A phenylalanine on a loop marks one side of this site, which also takes in a histidine-bearing loop and several lysines on strands. The target was a putative DNA-binding protein of the MmcQ/YjbR family from Actinomadura, possibly one domain of it, and the binder was a 67-residue minibinder. All structures and binding outcomes here came from a model, and none was measured.

Target: MKPETVAQHCLSLPDGTEDFPFGPQPAVYKTGGKIFALLAEDADPPRVSLKLPPDEVEALKAQYPATVLPGYHLNKRHWVTVLLEGDLDDEEILTLIDASHETVIQAIPKTRRPPSAR

Starting binder: MSLAAAIYYLYKDPKKRRIVRRVGERFEENGFGDLNHMEMYVFLDENESLLDDPDALLARFRRERAQ

The binder met the target mainly through helix 3. Each design was built on the best so far, called the baseline. Swaps were always in the binder, and the contact partners named belong to the target.

The first design combined p.Leu10Ala and p.Glu48Tyr. Leu10, in helix 1, had rested on Pro21 and Phe22, while Glu48, in a loop, had formed a salt bridge with Lys34. The predicted consequence was roughly preserved binding, so the baseline stayed. Ala10 reached the same partners, and Tyr48 lay against Lys34 and hydrogen-bonded to Arg112, perhaps offsetting the lost bridge.

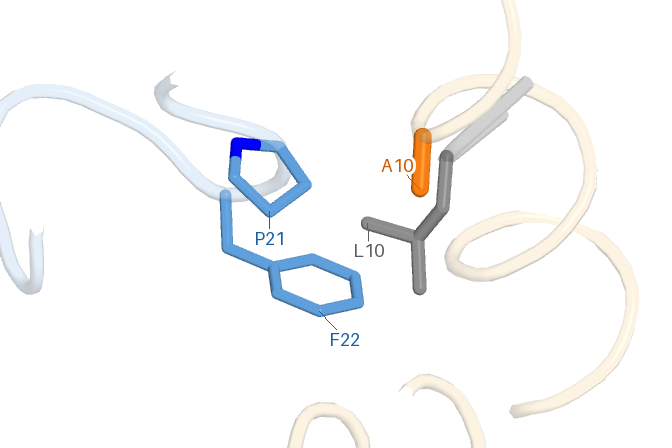
The p.Leu10Ala swap beside Pro21 and Phe22, with the old side chain gray, the new one orange and target residues blue. These views use one predicted model apiece and draw its polar contacts as dashes; some don't hold up in repeat predictions, and the text doesn't count them.

Next came p.Glu46Gln in helix 3, where Glu46 had a salt bridge to Lys51 and a hydrogen bond to Trp79. Here the swap kept predicted binding about steady and was not adopted. Gln46 hydrogen-bonded to Lys51 and the Ile35 backbone and touched Trp79, so a neutral amide could apparently stand in for the acid.

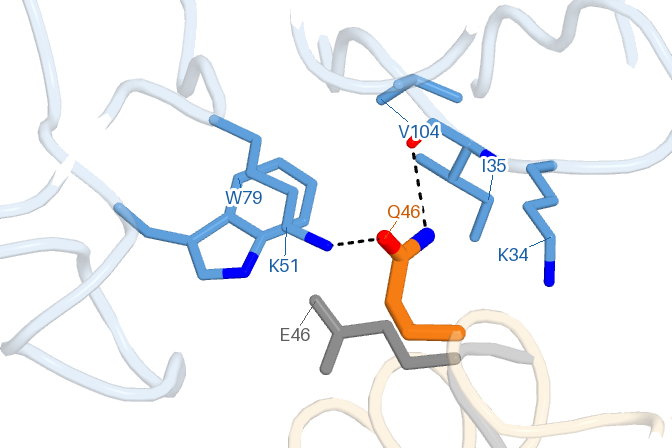
The p.Glu46Gln swap with Lys34, Ile35, Lys51 and Trp79.

Its neighbor was changed by p.Asp45Ser. Asp45 had bridged to Lys30, touched Lys34 and Ile35, and made backbone-mediated hydrogen bonds with both. After the swap, modelled affinity was lower. Ser45 only leaned on Ile35, probably being too short to maintain that polar network.

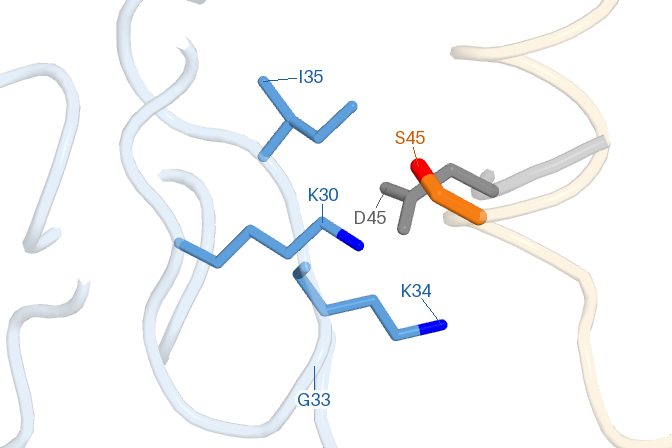
The p.Asp45Ser swap with Lys30, Lys34 and Ile35.

With p.Glu39Tyr, a helix 3 residue that had only lain against His73 became aromatic. Per the model, binding moved upward, and this became the baseline. Tyr39 spread across His73, Leu74 and Asn75, and its backbone hydrogen-bonded to that of His73. The broad ring likely covered this loop better.

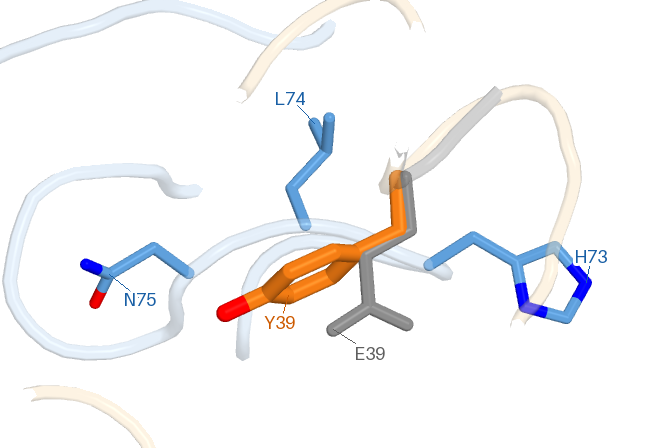
The p.Glu39Tyr swap with His73, Leu74 and Asn75.

The following design paired p.Asn36Thr with p.Val42Leu. Asn36, in a loop, had hydrogen-bonded to His73, and Val42, in helix 3, had nestled against Leu74 and Trp79. The computed consequence was greatly weakened binding. Thr36 lost the hydrogen bond, Leu42 also reached the target's Ile35 and Leu38, and the binder's Asp45 lost its salt bridge. Crowding or the missing bonds could have been responsible, and neither swap was tested alone.

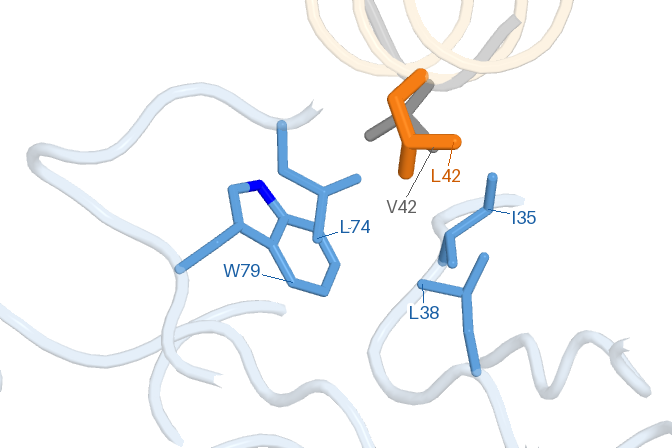
The p.Val42Leu swap among the target's Ile35, Leu38, Leu74 and Trp79.

Then p.Tyr39Gln replaced the ring covering His73, Leu74 and Asn75. Here the swap lowered predicted binding. Gln39 touched only His73 and lacked the backbone bond, supporting the idea that coverage of the loop mattered.

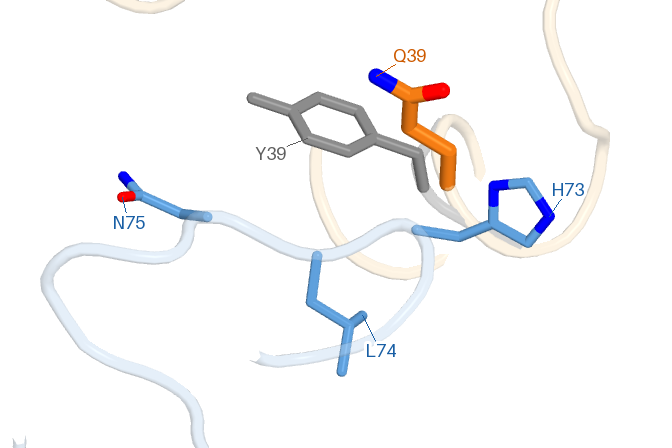
The p.Tyr39Gln swap with His73, Leu74 and Asn75.

Another design joined p.Tyr41Ile and p.Asp45Gln, both in helix 3. Tyr41 had sat against Pro21, Phe22 and Ile35, and Asp45 had engaged Lys30, Lys34 and Ile35. After these swaps, expected affinity was far lower. The model could not place the binder reliably, so neither new contacts nor separate blame could be assigned.

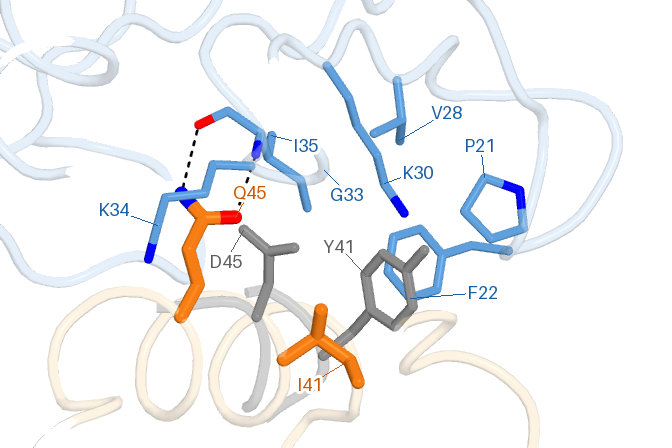
The p.Tyr41Ile and p.Asp45Gln swaps with Pro21, Phe22, Lys30, Lys34 and Ile35.

On its own, p.Tyr41Val exchanged the ring lying on Pro21, Phe22 and Ile35 for a small branched group. Per the model, binding moved sharply downward. Val41 retained only Phe22, and the binder's Asp45 lost its bridge to Lys30. Valine presumably could not span this hydrophobic patch.

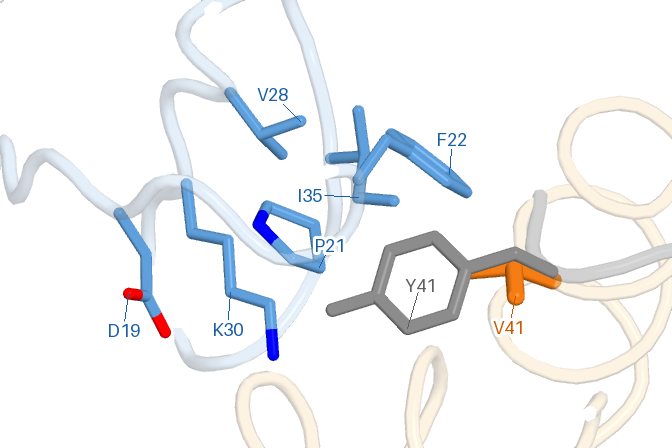
The p.Tyr41Val swap with Pro21, Phe22, Lys30 and Ile35.

The p.Glu48Lys swap reversed the charge that had paired with Lys34. The predicted consequence was weakened binding. Lys48 hydrogen-bonded to the Gly33 backbone instead, and the binder's Asp45 lost its hold on Lys34. A positive charge probably suited this lysine-rich edge poorly.

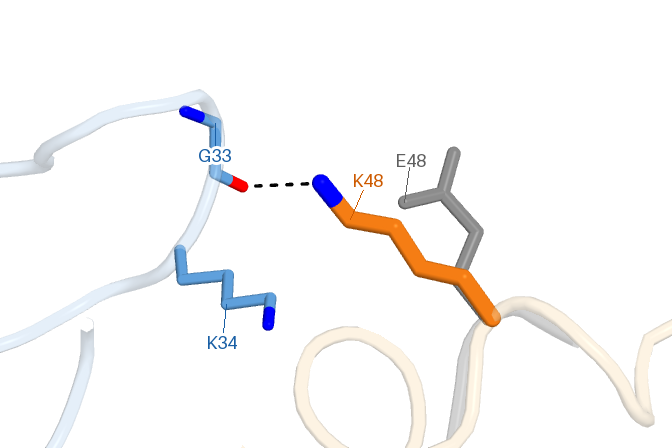
The p.Glu48Lys swap with Gly33 and Lys34.

Next, p.Tyr41Leu came with p.Glu46Val. Tyr41 had covered Pro21, Phe22 and Ile35, and Glu46 had bonded to Lys51 and Trp79. Here the pair lowered modelled binding severely. No trustworthy binding arrangement emerged. Losing the ring, the polar bonds or both might have been the cause.

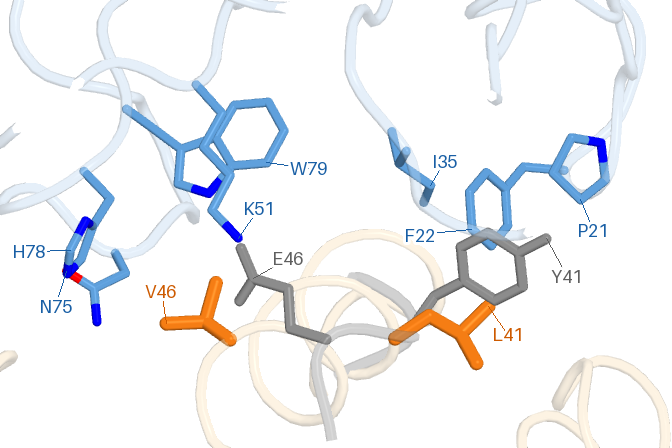
The p.Tyr41Leu and p.Glu46Val swaps with Pro21, Phe22, Ile35, Lys51 and Trp79.

In p.Asp45Val, the acid engaging Lys30, Lys34 and Ile35 gave way to a hydrophobic side chain. After the swap, predicted affinity was much lower. Val45 touched only Ile35, and the binder's Glu48 lost its bridge to Lys34. A side chain unable to hydrogen-bond likely left nearby polar groups unsatisfied.

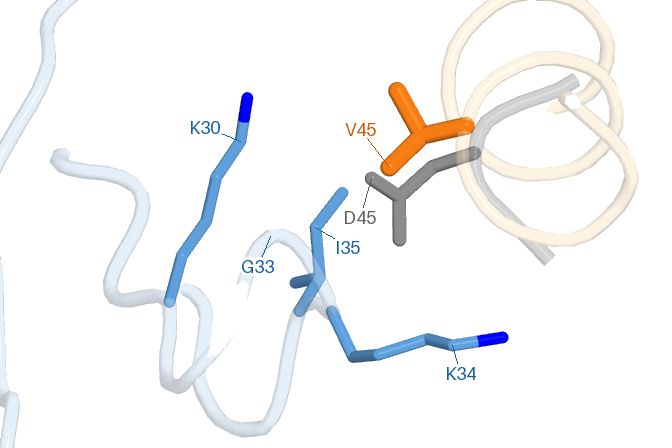
The p.Asp45Val swap with Lys30, Lys34 and Ile35.

The adjacent swaps p.Asn36His and p.His37Val followed. Asn36 had hydrogen-bonded to His73, while His37, in helix 3, had only grazed Phe22. Per the model, binding moved upward, and both swaps joined Tyr39 in the baseline. His36 kept the bond to His73, and Val37 settled against Phe22. Snugger packing at either position could explain the gain.

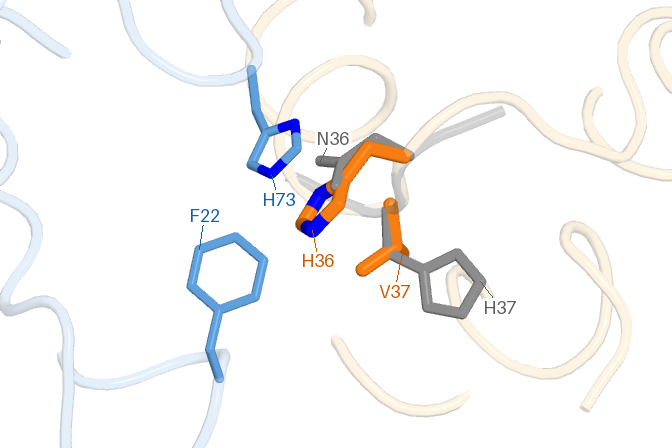
The p.Asn36His and p.His37Val swaps with Phe22 and His73.

The p.Met38Val swap shortened a helix 3 side chain that had reached the target's Phe22, Pro26, Leu38 and His73. The computed consequence was weakened binding. Val38 kept only Phe22, suggesting that methionine's length and flexibility were needed to fill the space between the loops.

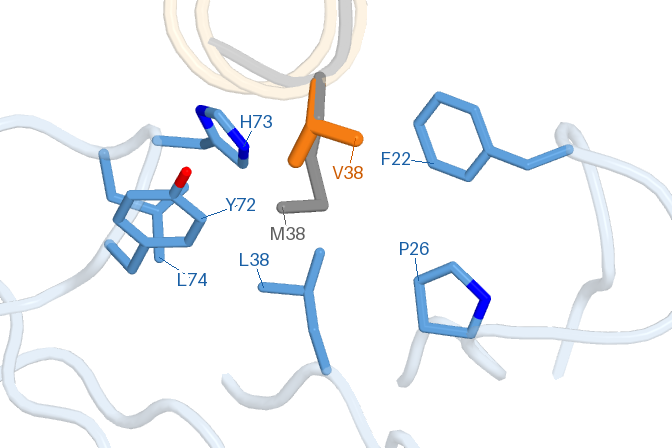
The p.Met38Val swap with the target's Phe22, Pro26, Leu38 and His73.

Then p.Met38Val was combined with p.Leu10Ala. Leu10 had touched Phe22 in this baseline, beside Met38 with its wider reach. Here the pair lowered predicted binding greatly. Both new residues touched only Phe22, and the binder shifted on the target. Since the drop exceeded that for Val38 alone, Leu10 may have provided support that mattered once methionine was gone.

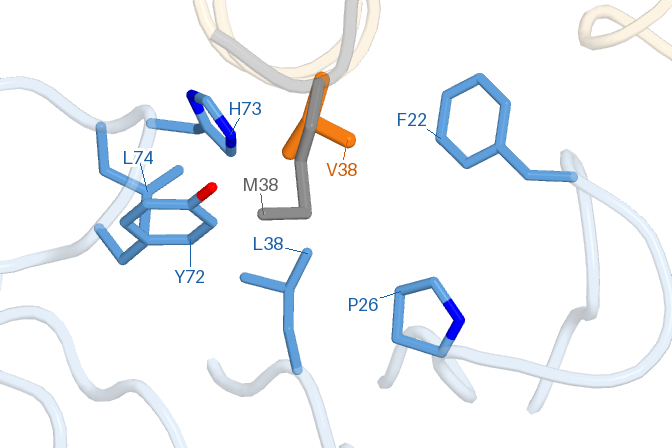
The p.Met38Val swap, made alongside p.Leu10Ala, with the target's Phe22, Pro26, Leu38 and His73.

A further design paired p.Val37His with p.Glu46Gln. Val37 had rested on Phe22, and Glu46 had held Lys51 and Trp79. After these swaps, modelled affinity was lower. His37 still met Phe22, while Gln46 bonded to Lys51 and the Ile35 backbone but missed Trp79. Gln46 had been tolerated earlier, which hinted that valine was preferable at 37, although the baseline had since changed.

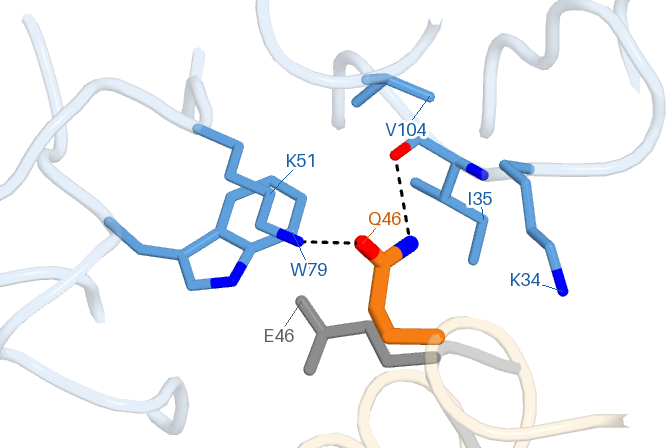
The p.Glu46Gln swap, made alongside p.Val37His, with Ile35, Lys51 and Trp79.

Next were p.Asp45Asn and p.Gln67Lys. Asp45 had bridged to Lys30 and bonded with Lys34 and Ile35, and the C-terminal Gln67 had touched Arg77. Per the model, binding moved neither clearly up nor down, and the baseline stayed. Asn45 made backbone-mediated bonds with Gly33, Lys34 and Ile35, the binder's Tyr41 bonded to Lys30, and Lys67 sat near the like-charged Arg77. Shape and hydrogen bonding at 45 therefore seemed more important than charge.

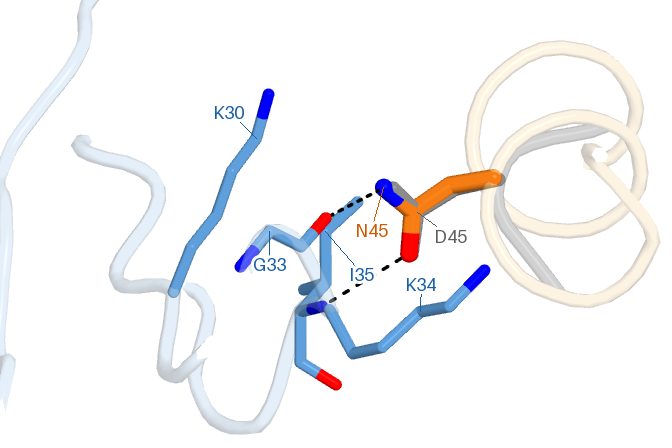
The p.Asp45Asn swap with Lys30, Gly33, Lys34 and Ile35.

With p.Tyr39Glu, the starting residue replaced the ring lying over His73, Leu74 and Asn75. The predicted consequence was weakened binding. Glu39 kept the backbone bond and touched His73 and Leu74, but both it and the binder's Glu64 were out of contact with Asn75. Tyrosine's advantage thus probably came from its ring more than from the backbone bond.

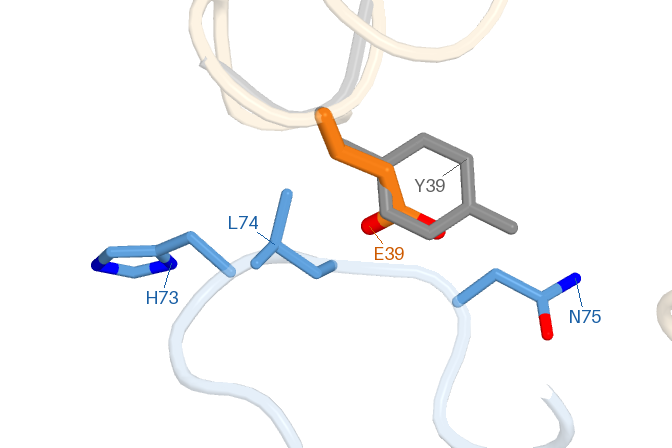
The p.Tyr39Glu swap with His73, Leu74 and Asn75.

The p.Arg17Lys swap fell in helix 2, where Arg17 had no lasting contact with the target. Here the swap kept expected binding about steady and was not adopted. Lys17 made no lasting contact either, as might be expected of a conservative change away from the interface.

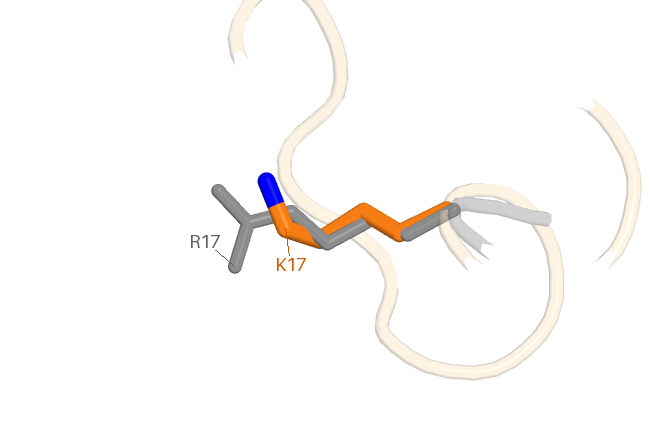
The p.Arg17Lys swap, with no target residue near enough to draw.

The best design overall carried p.Asn36His, p.His37Val and p.Glu39Tyr. It was predicted to bind far better than the starting binder, and its interface was modelled with confidence.

Final binder: MSLAAAIYYLYKDPKKRRIVRRVGERFEENGFGDLHVMYMYVFLDENESLLDDPDALLARFRRERAQ

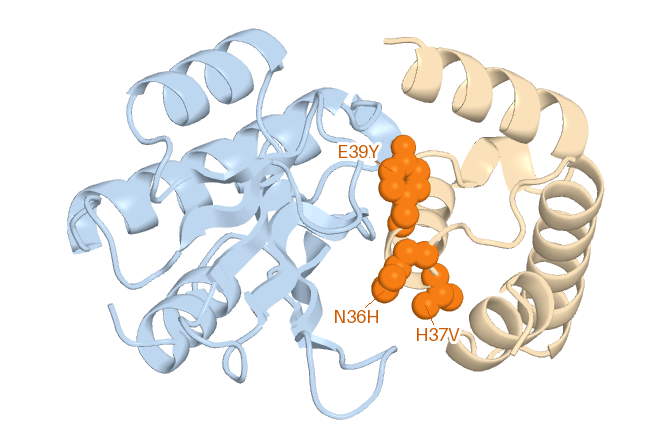
The final complex, with the target pale blue, the binder pale orange and the side chains that differ from the start as orange spheres.

For this target, the predictions favored broad packing from helix 3: Tyr41 over Pro21, Phe22 and Ile35, Tyr39 along the loop from His73 to Asn75, and a long, flexible Met38 reaching from Phe22 to His73. His36 bonding to His73 and Val37 against Phe22 were favored as a pair. Leu10 on Phe22 and Val42 on Leu74 and Trp79 looked worth keeping, though the evidence came only from paired swaps.

Along the lysines, the predictions favored a short hydrogen-bonding side chain at binder position 45, aspartate or possibly asparagine, with Glu46 facing Lys51 and Glu48 facing Lys34. Glutamine at 46 and tyrosine at 48 were tolerated only in designs built on the starting binder. The changes to avoid were shrinking 38 or 41, removing the ring at 39, putting serine or valine at 45, and placing a positive charge at 48.